Side-chain replacements in a nanobody against a RelE/ParE family toxin

The target was a bacterial toxin of the RelE/ParE family, part of a type II toxin-antitoxin system. The site comprised a helical surface, with both charged and hydrophobic side chains, and a neighbouring strand and loop.

Target sequence: MTSRVRFEDEADAEYRAAARWYEGRRTGLALEFFDAVDAAVRQIVDLPRAGAKVPRLPTSLPVRRIPVKRFPYHVVYLEESAAIRVLALAHDRRKPGYWKSRLP

Starting nanobody sequence: DVQLVESGGGLVQAGGSLRLSCAASGFTTGIYAEYWGRQAPGKGREWVSGIYEDLPDPAYASSVKGRFTISRDNAKNTLYLQMNNLKPEDTALYYCAKLTLNDDYRIYWGQGTQVTVSS

Predicted complex (target, then binder):
Amino acid sequence: MTSRVRFEDEADAEYRAAARWYEGRRTGLALEFFDAVDAAVRQIVDLPRAGAKVPRLPTSLPVRRIPVKRFPYHVVYLEESAAIRVLALAHDRRKPGYWKSRLP
Amino acid sequence: DVQLVESGGGLVQAGGSLRLSCAASGFTTGIYAEYWGRQAPGKGREWVSGIYEDLPDPAYASSVKGRFTISRDNAKNTLYLQMNNLKPEDTALYYCAKLTLNDDYRIYWGQGTQVTVSS
Repeated sequence: MTSRVRFEDEADAEYRAAARWYEGRRTGLALEFFDAVDAAVRQIVDLPRAGAKVPRLPTSLPVRRIPVKRFPYHVVYLEESAAIRVLALAHDRRKPGYWKSRLP
Repeated sequence: DVQLVESGGGLVQAGGSLRLSCAASGFTTGIYAEYWGRQAPGKGREWVSGIYEDLPDPAYASSVKGRFTISRDNAKNTLYLQMNNLKPEDTALYYCAKLTLNDDYRIYWGQGTQVTVSS
């Protein structure tokens, strides 16, 4: 069974905002960002346990994070039975765990 | 299933023009970005031009700006690339891609159409 990928609304907003910001820095930079995020998401789908566990959460909520290559972002995700839920596309300068209010 | 099918490539002399088409079908979720890329033999992928949902104007790589025009026909669900004043360095496999958001969050690729520009 192939897992589906779903971004929380806040994570979707973070992705769109980052893309717009990078394209404003240099024409075509958003595409490089898309490629890097797509590669990270593919890695998660192929190997959901590849990301480092986020500490100090209940064992029923095995949230993980994986870096977006070349960009100061991580994909923060939770593996569910039929889907990968992306909680955040988190900039490395954000407060660690700022996305925890998005947990079920 | 999602399909992207490019057409319109071929052999053309330098200074000539071609129009590429990318016919899309099977998309059930929102498309955030639509773009053309190219890959010359022995080189990495190069972004050429794109249309982004939340940017007002199409964007172009500096190497093609002023010569190439991207456009979309929503009724035909087709993305176009008008290529004018073609140069031998434009020789490449041209492919379209679409980035979905909302429920899917993937990049979909076509197989590409070959453009060869002779001196």

All structures and binding effects were computed rather than measured, and may be mistaken. Numbering runs sequentially along each chain, not by an antibody scheme. Each candidate was compared with the template, meaning the best design up to that point.

The first candidate, L55E in CDR2, was set against the starting template, and its predicted binding was far inferior. Leu55 had rested against the target's Glu23, whereas the candidate could not be placed reliably. Repulsion between the two glutamates is a plausible cause.

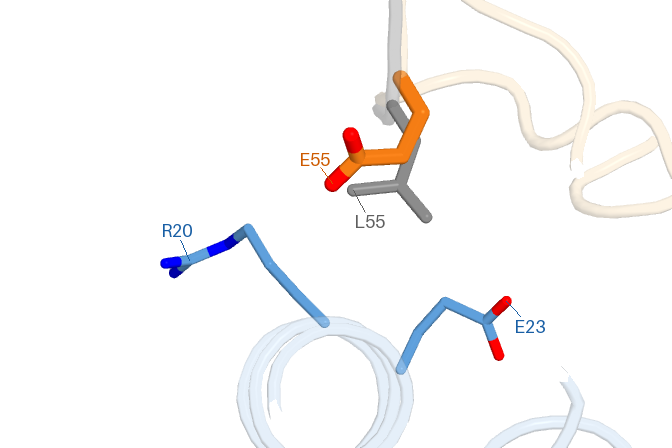
L55E laid onto the earlier pose, with the old side chain gray, the new one orange, and target Arg20 and Glu23 blue. Here and below, any dashes link polar atoms that lie close in one sampled model; only those that persist from model to model count as bonds in the text.

L99P, in CDR3, weakened the predicted interaction. Leu99 had lain against the target's Phe34, and with proline no dependable binding arrangement emerged. Proline may have both removed a hydrophobic contact and distorted the loop's backbone.

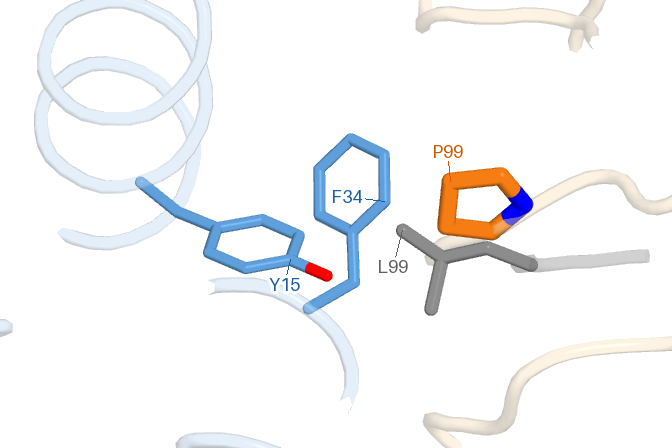
L99P with target Tyr15 and Phe34.

With I107K, also in CDR3, modelled recognition of the target was better. Ile107 had touched target Phe34 and Asp38, with a backbone hydrogen bond to the latter. Lysine still touched Asp38 and formed a salt bridge with Asp35, so its charge probably suited this acidic patch. Elsewhere, the binder's Tyr32 and Leu99 reached target Tyr15 and its Asn102 paired backbones with target Phe7, while its Tyr105 left target Asp12 and Tyr15. This candidate became the template.

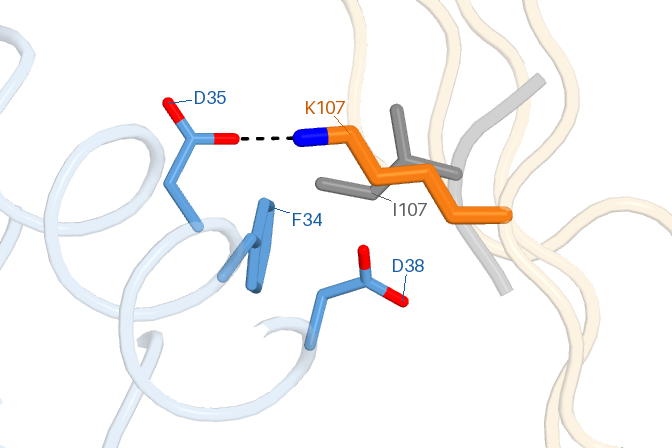
I107K with target Phe34, Asp35 and Asp38.

In terms of predicted binding, N102G improved on the template and was carried forward. Glycine preserved this CDR3 position's backbone hydrogen bonds to target Phe7 and Asp12, giving up only asparagine's packing against Asp12. The backbone seemed to be what mattered, and it may have settled more easily without a side chain.

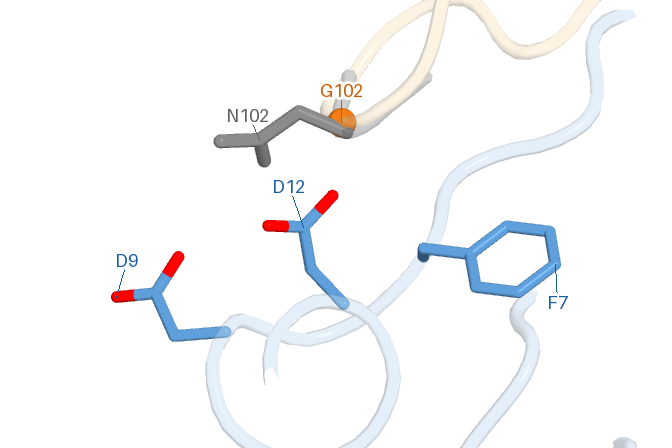
N102G with target Phe7, Asp9 and Asp12.

Set against the template, G102N+D104E+K107R had inferior computed binding. Asn102 hydrogen-bonded to target Asp9, and Glu104 added a salt bridge to target Arg4. Arg107 bridged to target Asp38 instead of Asp35, but sat near the like charge of Arg42. The binder's Ala33 and Leu99 also lost target Phe34. New polar contacts thus guaranteed nothing, though no single replacement could be blamed.

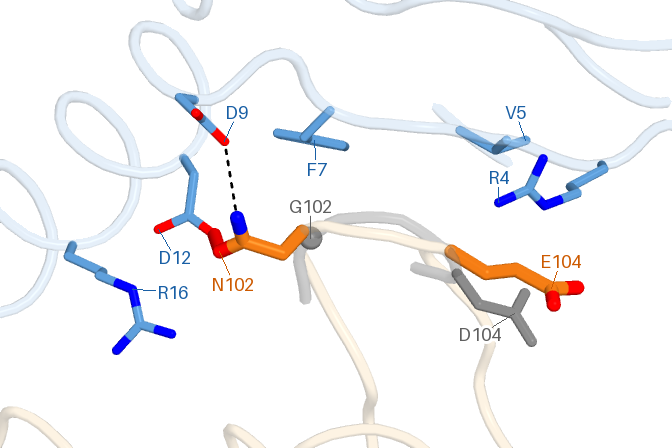
G102N+D104E with target Arg4, Val5, Phe7, Asp9, Asp12 and Arg16.

E53A, in CDR2, left the predicted interaction about the same, and the template kept Glu53. Alanine gave up a salt bridge with target Arg16, while the binder's Tyr32 gained contact with target Ala19. Either the bridge contributed little, as is common for exposed charges, or the new contact compensated.

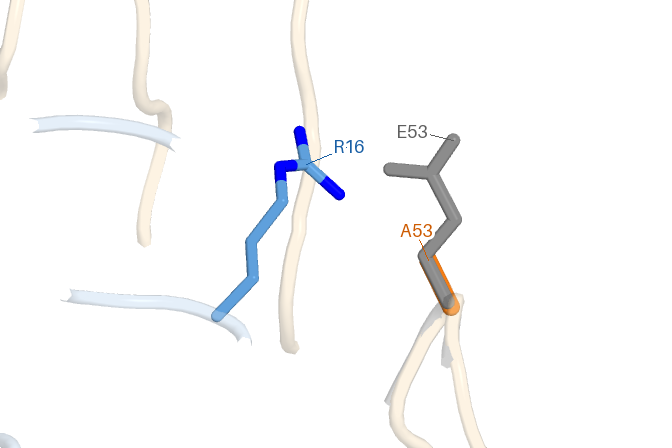
E53A with target Arg16.

In the L55I candidate, predicted recognition was better, and it became the template. Leucine and isoleucine both leaned on target Glu23, so the contacts did not explain the gain. Taken with L55E, the result suggested that this position preferred a hydrophobic side chain and was sensitive to its shape.

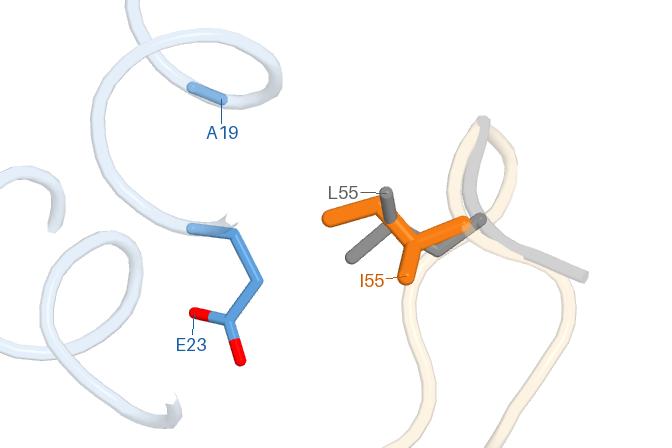
L55I with target Ala19 and Glu23.

Y32Q, in CDR1, was a step backward in modelled binding. Tyr32 had lain against target Tyr15, Arg16 and Phe34. Glutamine kept the last two and hydrogen-bonded to Arg16, but both it and the binder's Leu99 lost Tyr15. The added bond apparently could not make up for a broad aromatic ring.

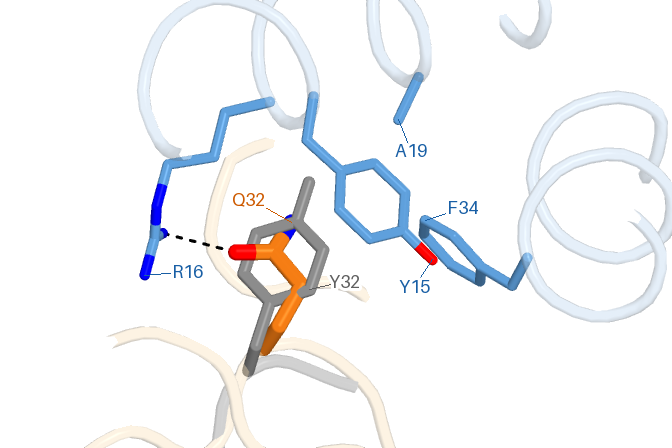
Y32Q with target Tyr15, Arg16, Ala19 and Phe34.

Compared with the template, G102R showed inferior predicted binding. Arginine retained glycine's backbone pairing with target Phe7 and exchanged the backbone hydrogen bond to Asp12 for a salt bridge, but came close to the target's Arg16. Repulsion may have added to the cost of bulk where glycine had already outperformed asparagine.

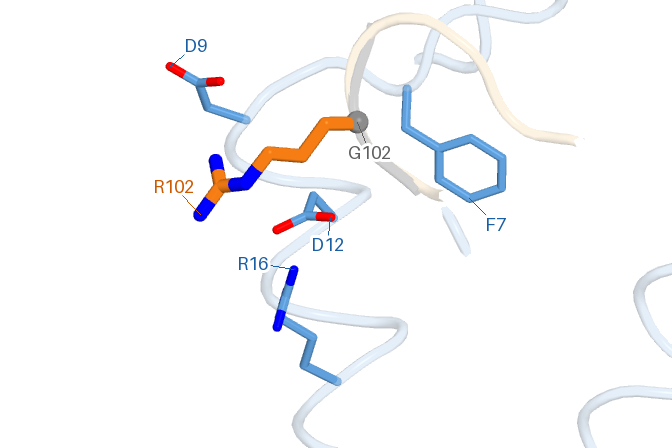
G102R with target Phe7, Asp9, Asp12 and Arg16.

Y32L weakened the computed interaction. Like tyrosine, leucine touched target Tyr15, Arg16 and Phe34, yet the binder's Leu99 lost target Tyr15 and its Asp54 lost target Arg20. Hydrophobicity alone seemed insufficient, perhaps because the flat ring also helped seat the neighbouring loops.

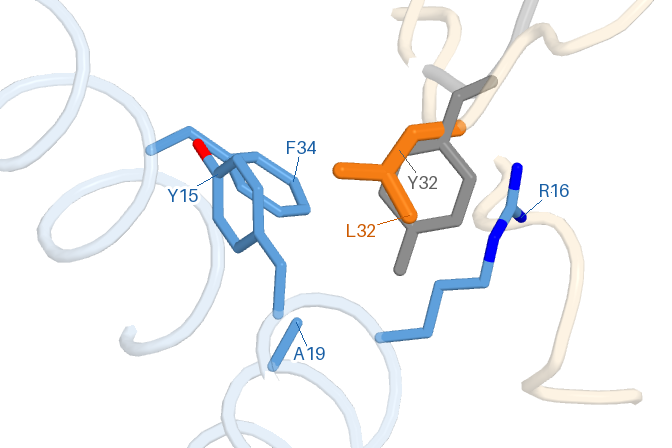
Y32L with target Tyr15, Arg16, Ala19 and Phe34.

With A59S+D103E+Y105H, predicted recognition was far poorer. Ala59 and Asp103 had only grazed the target, whereas Ser59 hydrogen-bonded to its Glu23 and Glu103 made a backbone hydrogen bond to its Arg4. Tyr105 had spanned the target's strand and helix, touching Val5, Phe7, Asp38 and Val41 and hydrogen-bonding to Asp38. Histidine held the strand and reached Tyr15 but lost Asp38 and Val41. That loss is a plausible cause, although the replacements were not separated.

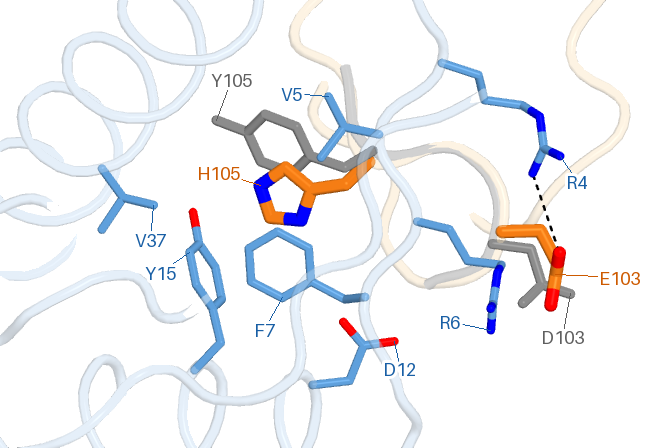
D103E+Y105H with target Arg4, Val5, Arg6, Phe7, Asp12, Tyr15 and Val37.

For expected binding, Y32D was a step back from the template. Aspartate formed a salt bridge with target Arg16 but surrendered tyrosine's packing against Tyr15, Arg16 and Phe34. Several CDR3 contacts shifted, and the binder's Leu99 again lost target Tyr15. A complementary charge appeared to be worth less here than the ring.

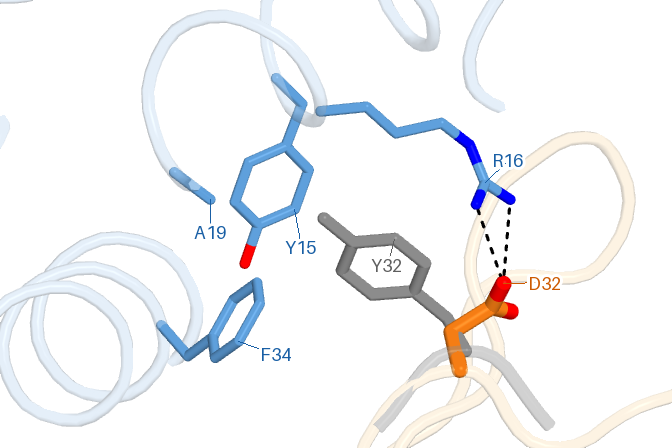
Y32D with target Tyr15, Arg16, Ala19 and Phe34.

Y105D was set against the template, and its predicted binding was far inferior. Tyrosine had paired backbones with target Val5 and reached across to Asp38 and Val41, but this candidate had no trustworthy placement. A short acid probably fitted badly among hydrophobic side chains and beside another aspartate.

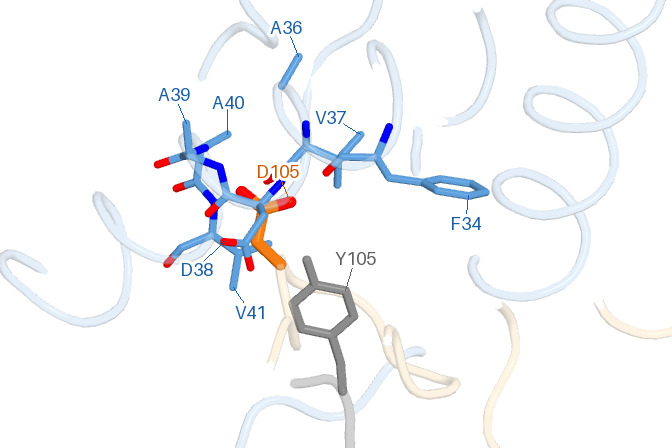
Y105D laid onto the earlier pose, with target Phe34, Val37, Asp38 and Val41 among the residues drawn.

Y32P weakened the modelled interaction. Of tyrosine's target partners, Tyr15, Arg16 and Phe34, proline merely brushed Arg16, and the binder's Leu101 lost that arginine. As with the other replacements here, the missing ring was the simplest explanation.

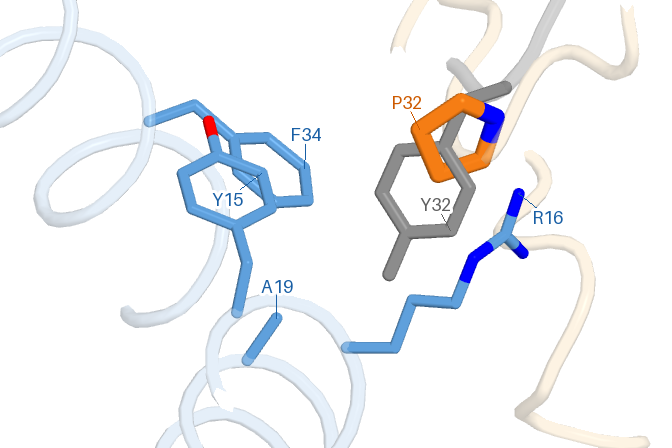
Y32P with target Tyr15, Arg16, Ala19 and Phe34.

In the Y52F+D57N+K107L candidate, predicted recognition was better, and all three replacements entered the template. In CDR2, Phe52 kept tyrosine's contacts with target Glu23, Leu31 and Phe34 and added Ala30, while neither Asp57 nor Asn57 touched the target consistently. Leu107 stayed against target Asp38 without lysine's bridge to Asp35, so that charge seemed dispensable in this combination. A snugger hydrophobic fit at position 52 may have helped, but the credit could not be assigned.

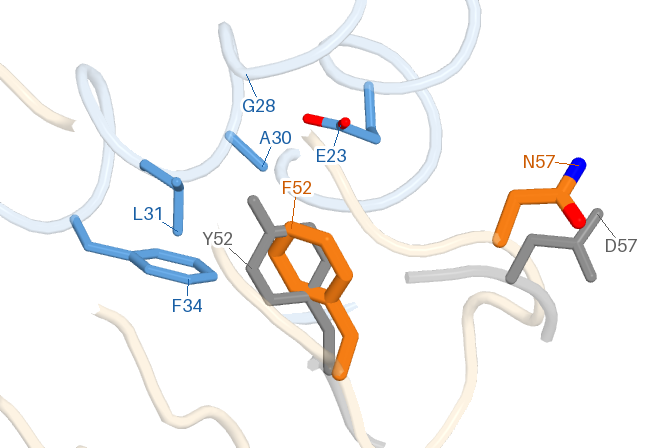
Y52F+D57N with target Glu23, Gly28, Ala30, Leu31 and Phe34.

In predicted binding, F52A was a large step backward. Alanine retained target Phe34 but could not reach Glu23, Ala30 or Leu31. Contacts gained by the binder's Asp54 and Leu101 did not compensate, suggesting that this patch needed a large side chain to cover it.

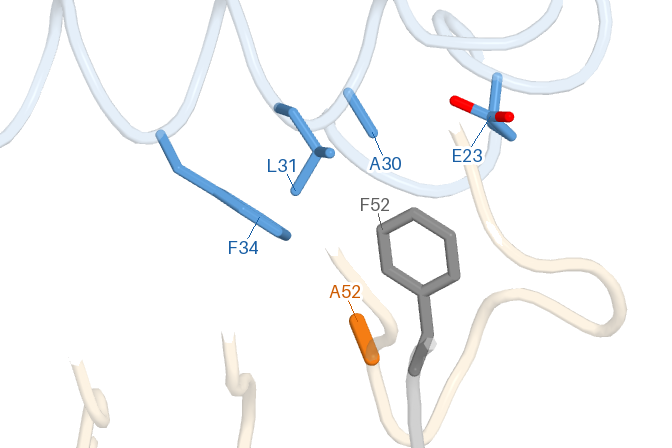
F52A with target Glu23, Ala30, Leu31 and Phe34.

The best design overall differed from the start by Y52F+L55I+D57N+N102G+I107L. It was predicted to bind far better than the starting nanobody, and its interface was modelled with confidence.

Final sequence: DVQLVESGGGLVQAGGSLRLSCAASGFTTGIYAEYWGRQAPGKGREWVSGIFEDIPNPAYASSVKGRFTISRDNAKNTLYLQMNNLKPEDTALYYCAKLTLGDDYRLYWGQGTQVTVSS

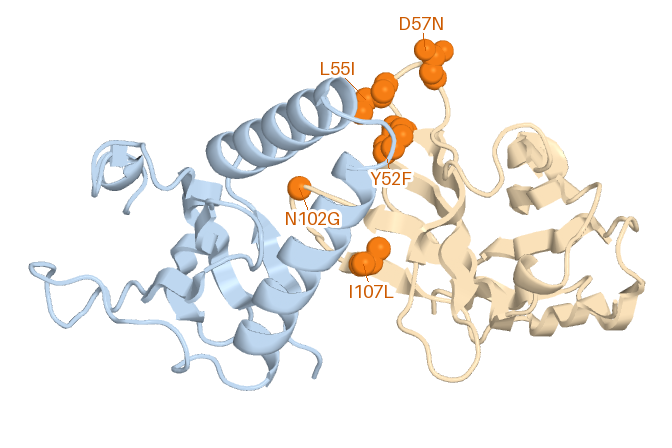
The final complex, with the target pale blue, the binder pale orange and the side chains that differ from the start as orange spheres.

Overall, the predictions favored a binder that covered the target's Tyr15, Leu31 and Phe34 with aromatic and aliphatic side chains. On the binder, this meant tyrosine at 32, a large ring such as phenylalanine at 52 and leucine at 99, supported by Tyr35, Trp47 and Leu101, which were never varied. Isoleucine was preferred at 55, beside target Glu23. Along the target's strand, the models favored glycine at 102 for backbone pairing and tyrosine at 105 to reach across to the helix. Position 107 was more permissive, with lysine and leucine each appearing in an improved candidate.

The predictions argued against acids at binder positions 32, 55 and 105, proline at 32 or 99, larger residues at 102, and stripping the rings from 32, 52 or 105. A new salt bridge or hydrogen bond was generally a poor trade when it cost aromatic packing or brought like charges together.